The binder covers a helical surface of an Hpt domain-containing protein from Pseudoxanthomonas, where exposed hydrophobic side chains lie among arginines and other polar residues. It is a 65-residue minibinder that lays two helices across this surface.

Target sequence: MKMGREQTPPYPVLAALLGGDGRKMRSILRVFHLSVSKDIEAIEQAAARGQWFVVLRLAHRISIGCRQIGEERMAEELISDVVSAIECARTGAGSFARQFRGARHGLIQVLNLAEAYAAADELDSVA

Starting binder sequence: MSNVEEYLEFLRRGAEAELIKVLSAFRRIGDDDMSPEEREEAIELFEEDFEEWYRIVMEVIEDDD

Backbone model:
Amino acid sequence: MKMGREQTPPYPVLAALLGGDGRKMRSILRVFHLSVSKDIEAIEQAAARGQWFVVLRLAHRISIGCRQIGEERMAEELISDVVSAIECARTGAGSFARQFRGARHGLIQVLNLAEAYAAADELDSVA
Amino acid sequence: MSNVEEYLEFLRRGAEAELIKVLSAFRRIGDDDMSPEEREEAIELFEEDFEEWYRIVMEVIEDDD
């Protein structure tokens, strides 16, 4: 059974914070999109170098952004998934990239929804 | 706008919970390989990341006077 994410109002907590101001919401979502996109790539690069402290910092930075836009569960799952992926890589049980794939996919879905929302609002404001 | 401060405090609580998980993992991974000074600097970086998001949100809120 699936939640109807596309049918619920996106970002209700952020909208309440910003008074429903679509331009302000778009600004936050754009910063989120840019920051998280770069941090995902940086995580994989750091993991390939075994720089686990950098991986943890980047994951935590992404989780902060997720909470800012109301994606609390993604924030919690990300930290847990990254910690597990590091343990797999360090013990030789698997690769970080494989274990991180689920979290990466979830983050990409969050990013796609943010971009779609910003695009819809921008179309409405075109005169 | 008092709701802004309450929301940001709620976000801080969440970020602190995640930081505890990160620090626990950090201790397992590199506590023995890092000096206390390096560990403290790493913790400051995690806290700085939250402050950056806080500043970004406040700037957006205040932009429209």

Every structure and outcome here comes from a computational prediction, and none from a binding experiment. Each design adds mutations to the template, meaning the best binder so far, which at first is the starting sequence. Mutations always refer to the binder.

What happens when A15E, F26E and R28Q are made in the first helix?

Result: The mutations are predicted to weaken binding. In the template, Ala15 makes a backbone hydrogen bond to target His60, Phe26 rests against target Phe53, and Arg28 forms a salt bridge with target Glu87. The mutant cannot be placed reliably, so its contacts are unknown. Putting a carboxylate where two aromatic rings meet is one plausible cost.

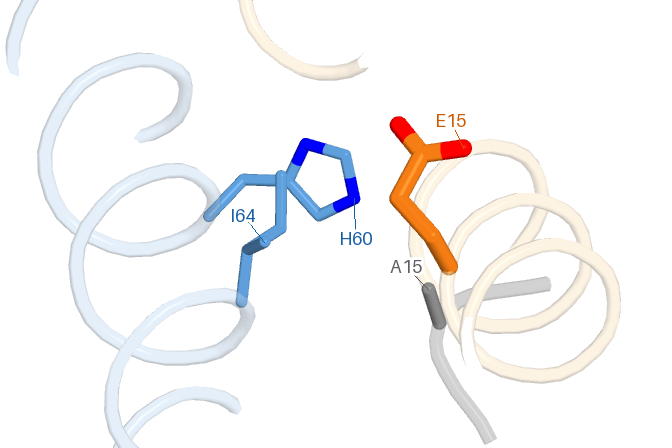
A15E near target His60 and Ile64, with the old side chain in gray, the new one in orange and target residues in blue. In every panel, a dashed line is a polar contact in that particular model; the text goes by what most predictions agree on, which may be fewer bonds.

How does the binder respond to V22M with W53Y?

Result: This pair is predicted to diminish binding. Met22 keeps the valine's contacts with target His60 and Ile79 and adds Leu56. Tyr53 still meets target Ile64, Gly65 and Gln68, but trades Val31 and Phe32 for Arg61. The salt bridge from binder Arg28 also disappears. Either the smaller ring or the longer methionine could be responsible.

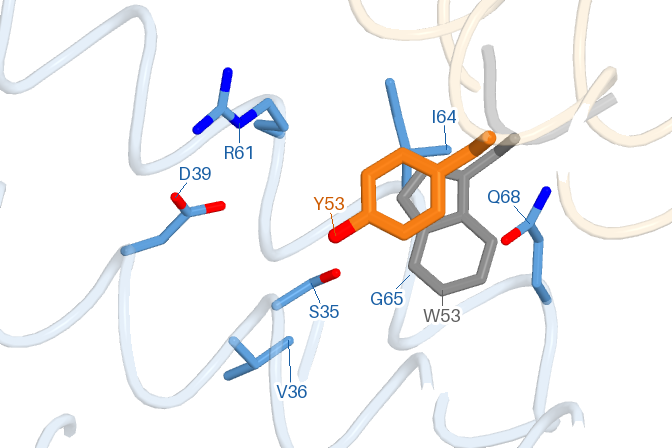
W53Y beside target Arg61, Ile64, Gly65 and Gln68.

What do A15T and K21F do?

Result: They are predicted to be neutral, and the template stays. Thr15 touches target Ile64 but lacks the backbone hydrogen bond to His60, which now bonds to binder Glu18. Phe21 contacts target Ile79, as the lysine does, and extends to Val83. Binder Val22 meanwhile loses target His60, so gains and losses may cancel.

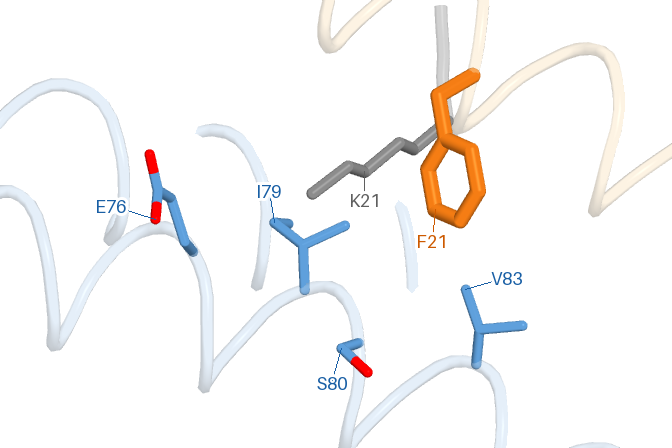
K21F with target Glu76, Ile79, Ser80 and Val83.

What follows from two alanine mutations, I29A and D49A?

Result: Binding is predicted to weaken sharply, and no dependable bound arrangement emerges. In the template, Ile29 lies against target Trp52, Ile86 and Arg90, while Asp49 forms salt bridges with target Arg57 and Arg61. Alanine has neither the reach of the first nor the charge of the second, so both helices may lose support.

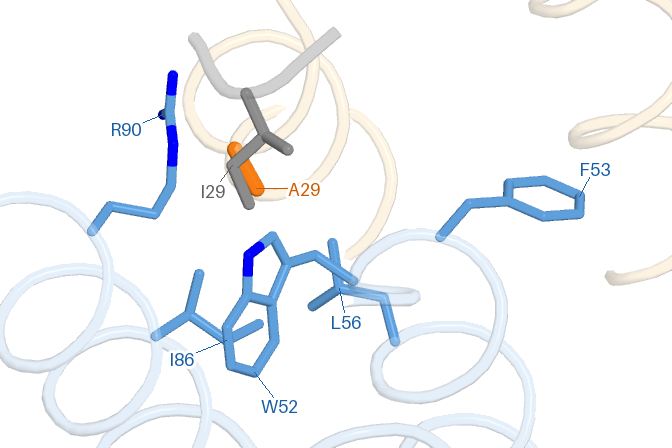
I29A among target Trp52, Phe53, Leu56, Ile86 and Arg90.

How do F46D and F50Y affect the design?

Result: Together they are predicted to be strongly deleterious. The template's Phe46 leans on target Arg57, and its Phe50 on target Ile64. The mutant's position on the target is uncertain. Although aspartate could in principle pair with arginine, removing one ring and adding a hydroxyl to the other may disrupt close packing.

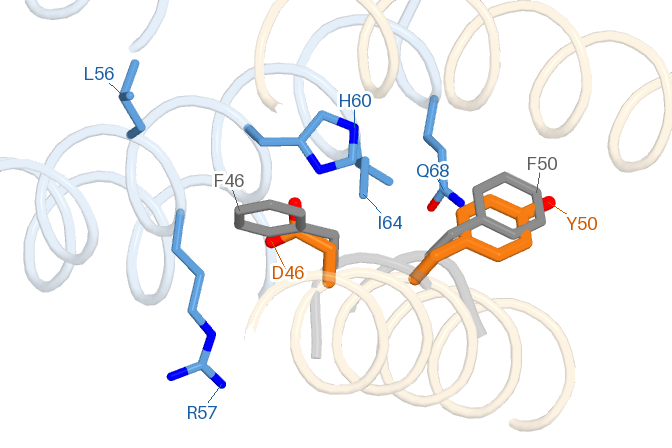
F46D and F50Y near target Arg57, His60 and Ile64.

What if two valines are shortened by V4A and V22A?

Result: Predicted binding is essentially unchanged, and the mutations are not kept. Ala4 only grazes target Leu17, against which Val4 packs. Ala22 meets target Leu56 in place of His60 and Ile79, and binder Phe26 picks up target Trp52. The salt bridge from binder Arg28 is lost too, suggesting that neither it nor these valines are essential.

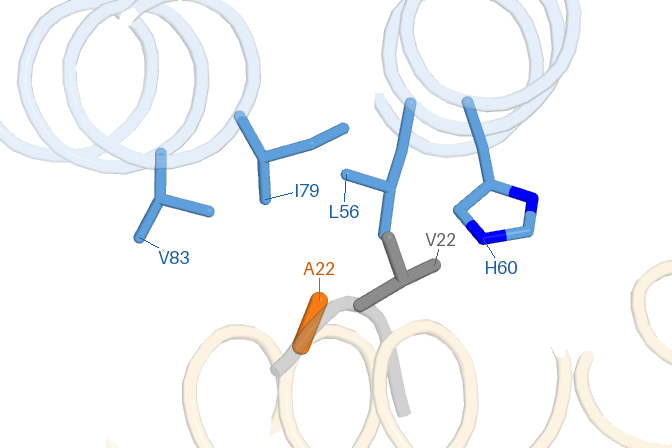
V22A with target Leu56, His60, Ile79 and Val83.

What is the effect of combining E18N, V22F and M34S?

Result: The combination is predicted to diminish binding. Asn18 hydrogen-bonds to target Ser63, giving up the glutamate's salt bridge with Arg67 and contact with Ile79. Phe22 touches target Leu56 instead of His60 and Ile79, and Ser34, in the loop, lets go of target Phe53. Both designs that enlarge position 22 fare worse, hinting at limited room, though neither isolates that change.

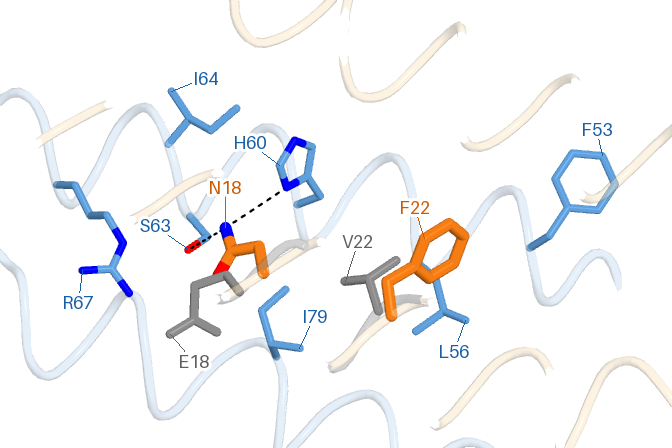
E18N and V22F near target Leu56, His60, Ser63, Arg67 and Ile79.

How does a design carrying L11E and D64L fare?

Result: These mutations are predicted to be deleterious. Leu11 contacts target Arg67 and Gln68, whereas Glu11 retains only Gln68 and forms no salt bridge with the arginine. Leu64 removes a negative charge near target Asp21 and shifts from target Lys24 to Arg23. Binder Ile61 loses target Leu17 and its backbone hydrogen bond to Lys24. These losses may outweigh the relieved repulsion.

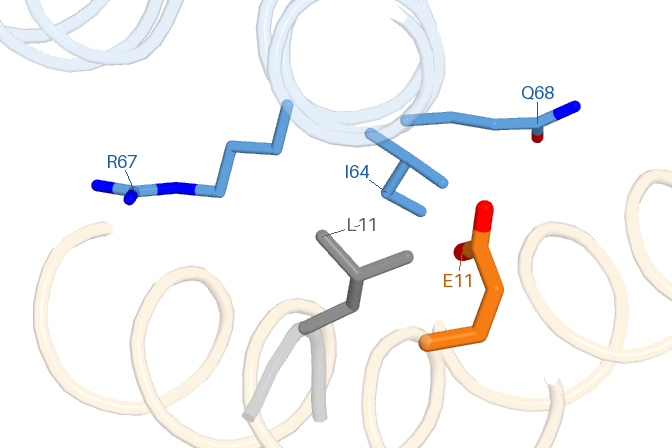
L11E beside target Ile64, Arg67 and Gln68.

What comes of Y7Q, R28I and W53S?

Result: The set is predicted to be neutral, leaving the template in place. Gln7 keeps target Leu17 but not Val13, and Ile28 cannot pair with target Glu87. Ser53 replaces the tryptophan's broad packing with a hydrogen bond to target Gln68. Binder Leu8 and Leu11 now reach target Leu17, which may compensate. Even an extensively packed residue can apparently be replaced in some settings.

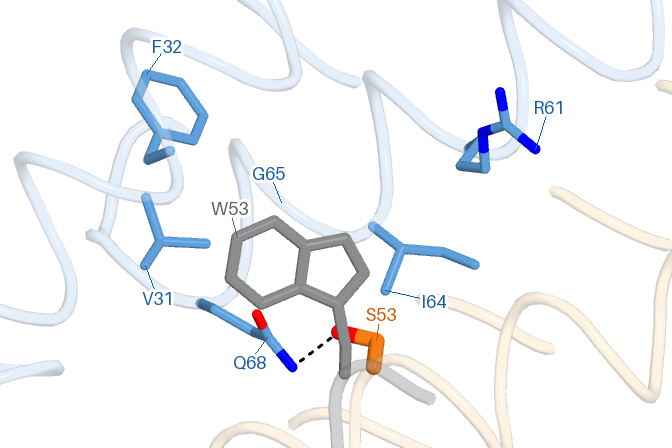
W53S with target Val31, Phe32, Ile64, Gly65 and Gln68.

What happens with M34W, L45Q and D49S?

Result: They are predicted to weaken binding. Trp34 and Gln45 preserve the contacts with target Phe53 and Arg57, respectively. Ser49 still touches target Arg61 but, being uncharged, loses the salt bridges to it and to Arg57. That seems the likeliest cost, despite a new bridge from binder Glu52 to target Arg61.

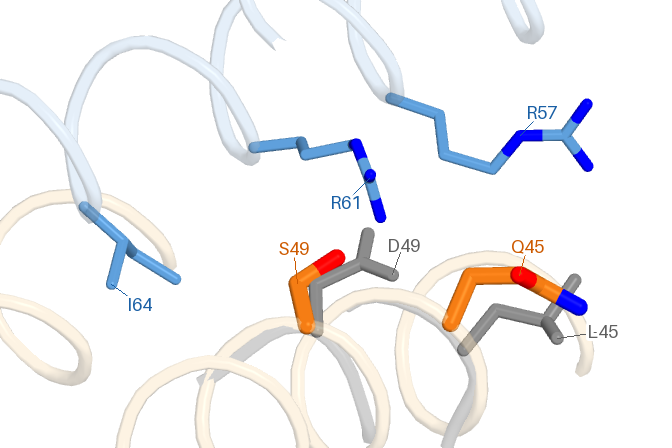
D49S and L45Q near target Arg57, Arg61 and Ile64.

How about F10L, R28K and D49T?

Result: Here too, binding is predicted to diminish. Leu10 has no stable contact, though Phe10 itself only brushes target Glu72. Lys28 maintains the salt bridge with target Glu87 and adds a backbone hydrogen bond to Arg90. Thr49 sits against target Arg61 and Ile64 without pairing charges, and binder Phe46 and Phe50 lose target Arg57 and Ile64. The missing aspartate is again a reasonable suspect.

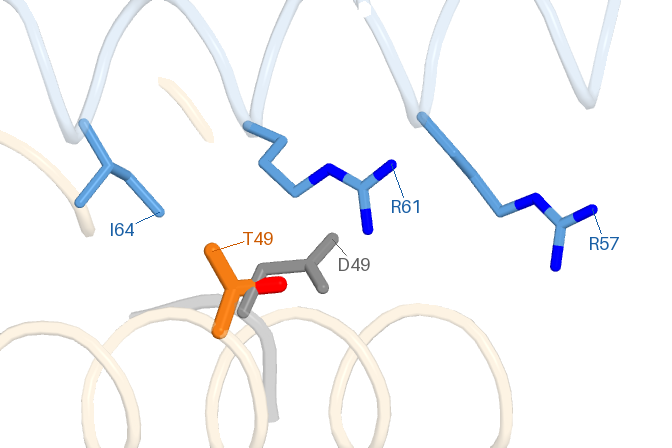
D49T beside target Arg57, Arg61 and Ile64.

What do D49W and I56Q do in the second helix?

Result: They are predicted to diminish binding greatly, and the modelled complex is too uncertain to show new contacts. Tryptophan puts an uncharged, bulky ring where Asp49 pairs with the target's arginines, while glutamine makes a polar site of Ile56, which covers target Val31. Both could contribute.

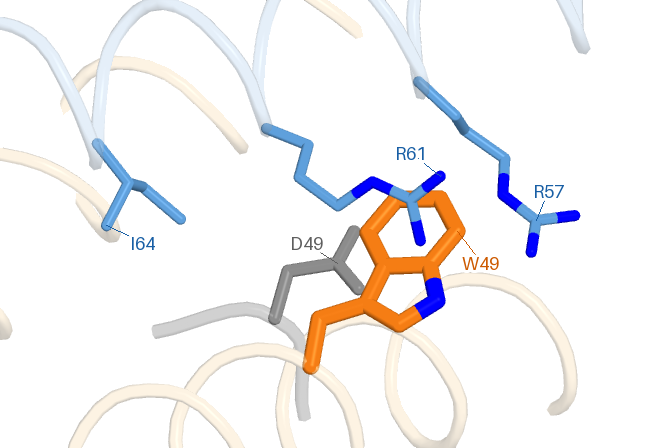
D49W with target Arg57, Arg61 and Ile64.

What is the outcome of L19Y with D49E?

Result: The pair is predicted to be deleterious, again without a trustworthy placement. Glu49 keeps the charge that faces target Arg57 and Arg61 but is one carbon longer, so geometry may matter as well as charge. Alternatively, tyrosine may be too large for the place of Leu19 against target His60.

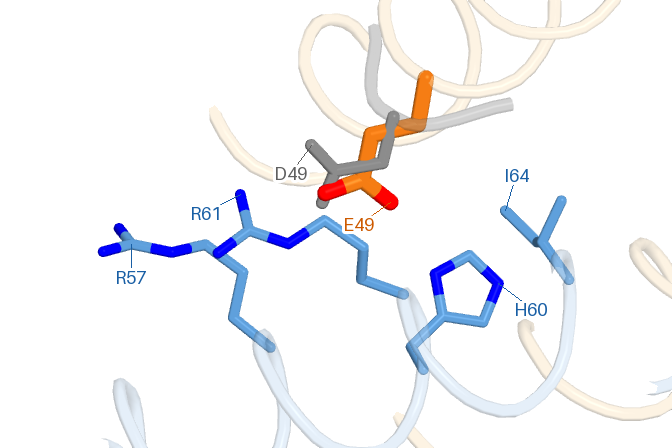
D49E near target Arg57, His60, Arg61 and Ile64.

How does the binder respond to A17I and E18M?

Result: The mutations are predicted to strengthen binding, and this design becomes the template. Glu18 forms a salt bridge with target Arg67 but also sits near the negative charge of target Glu76. Met18 gives up the bridge and lies against target Glu76 and Ile79, plausibly exchanging repulsion for packing. Binder Ala15 also gains target Ile64. Position 17 has no persistent target contact before or after, although an indirect contribution is possible.

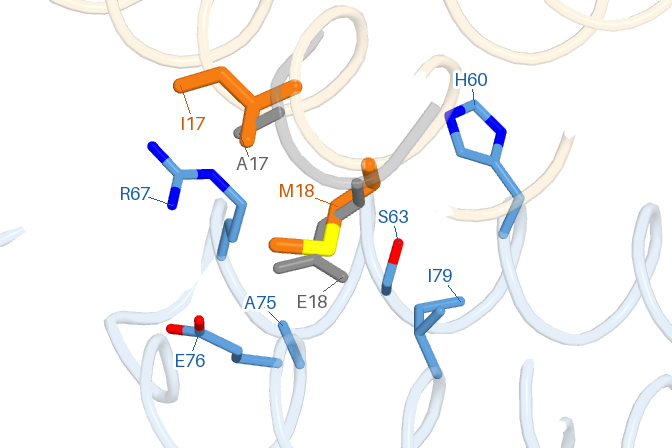
E18M and A17I with target Arg67, Glu76 and Ile79.

What do L45D and F46Y do to this template?

Result: Binding is predicted to weaken. Asp45 stays against target Arg57 and adds a salt bridge with it. Tyr46 keeps target Arg57 and His60 and hydrogen-bonds to the arginine's backbone, but loses the phenylalanine's contact with target Phe53. Polar groups must shed water to pair up, so the new bonds may not repay the lost aromatic packing.

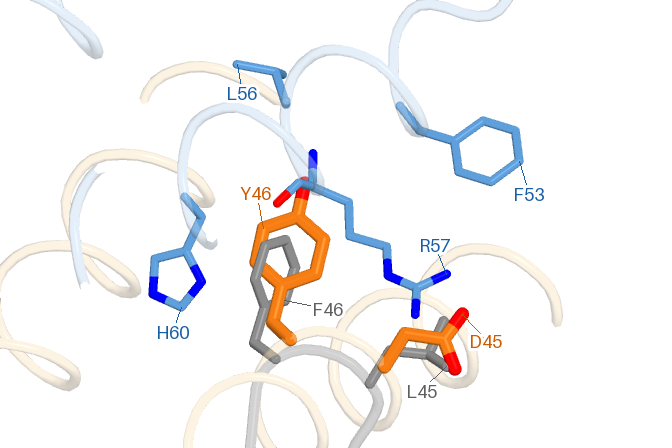
F46Y and L45D beside target Phe53, Leu56, Arg57 and His60.

What follows from F10K, F26Y and G30R?

Result: The trio is predicted to boost binding and is carried forward. Tyr26 contacts target Phe53 and Leu56 just as Phe26 does. Lys10 leaves target Arg67 and only skims Glu72, and Arg30 loses the glycine's faint contact with target Arg90. These changes do not explain the gain. Elsewhere, binder Leu45 reaches target Phe53 and binder Asp63 makes a backbone hydrogen bond to target Lys24, so the effect may be indirect.

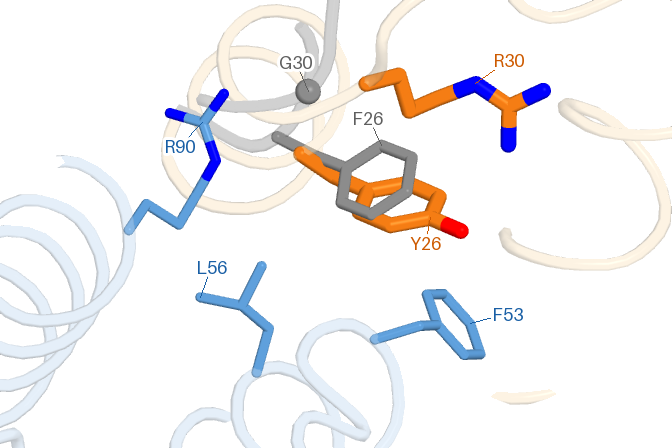
F26Y and G30R near target Phe53, Leu56 and Arg90.

What is the effect of L19M with I29E?

Result: This pair is predicted to be beneficial, and both mutations join the template. Met19, like the leucine, makes only glancing contact with target His60. Glu29 retains the packing with target Ile86 and Arg90 and the backbone hydrogen bond to Arg90, but loses Trp52. A negative charge near that arginine may help, yet no salt bridge appears, and the contacts leave the gain unexplained.

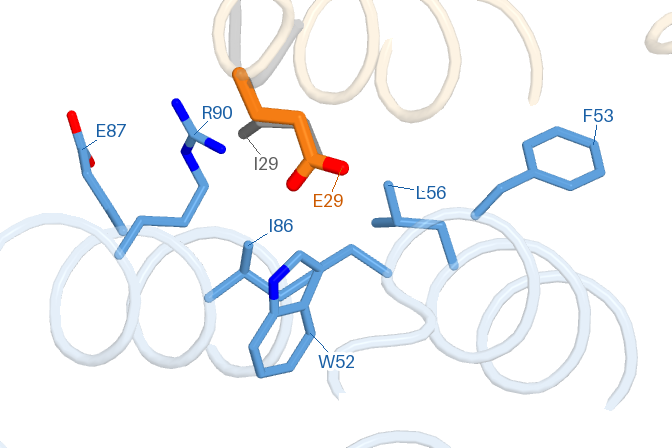
I29E among target Trp52, Ile86, Glu87 and Arg90.

How does a design with L45F and F46Q fare?

Result: The mutations are predicted to weaken binding severely and are dropped. Phe45 meets target Phe53 and Arg57, as the leucine does, but Gln46 loses both and keeps only His60. Binder Asp49 no longer packs against target Arg57, nor binder Phe50 against target Ile64, although binder Glu48 gains a salt bridge with that arginine. A ring at position 45 apparently cannot stand in for one at 46.

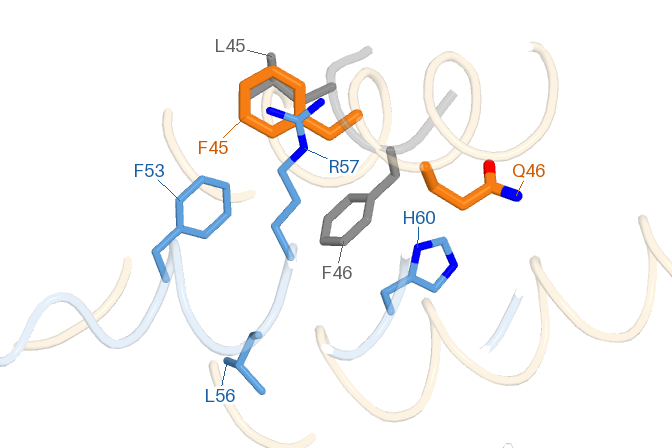
F46Q and L45F with target Phe53, Leu56, Arg57 and His60.

The best design overall carries F10K, A17I, E18M, L19M, F26Y, I29E and G30R. Together they are predicted to strengthen binding greatly over the starting sequence, and the interface is modelled with confidence.

Final binder sequence: MSNVEEYLEKLRRGAEIMMIKVLSAYRRERDDDMSPEEREEAIELFEEDFEEWYRIVMEVIEDDD

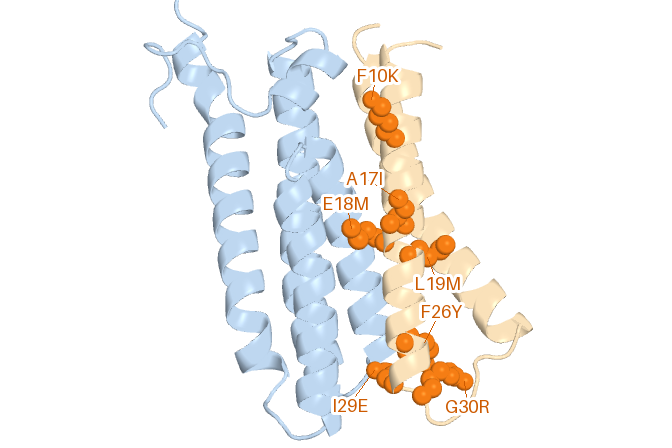
The whole final complex, with the target in pale blue, the binder in pale orange and side chains that differ from the start as orange spheres.

What does this target want from a binder?

On the binder's second helix, the predictions favor phenylalanine at 46, against target Phe53, Arg57 and His60, and aspartate at 49, paired with target Arg57 and Arg61. Every design replacing either fares worse, though always with other mutations present. Hydrophobic Leu45 and Phe50 flank this pair. Farther along, binder Trp53 packs broadly around target Ile64 and Gln68, but one design tolerates serine there.

On the first helix, the predictions favor an uncharged, flexible side chain such as methionine at 18, beside target Glu76 and Ile79. The best design also has leucine at 11, a modest side chain at 22, an aromatic ring at 26 against target Phe53 and Leu56, and glutamate at 29 near target Arg90. The salt bridge from binder position 28 appears dispensable.

The predictions argue against removing or lengthening the acid at binder position 49, adding polarity at 46 and, more tentatively, enlarging 22. They also caution against trading packing for an extra salt bridge, since several designs gain one and are still predicted to bind more weakly.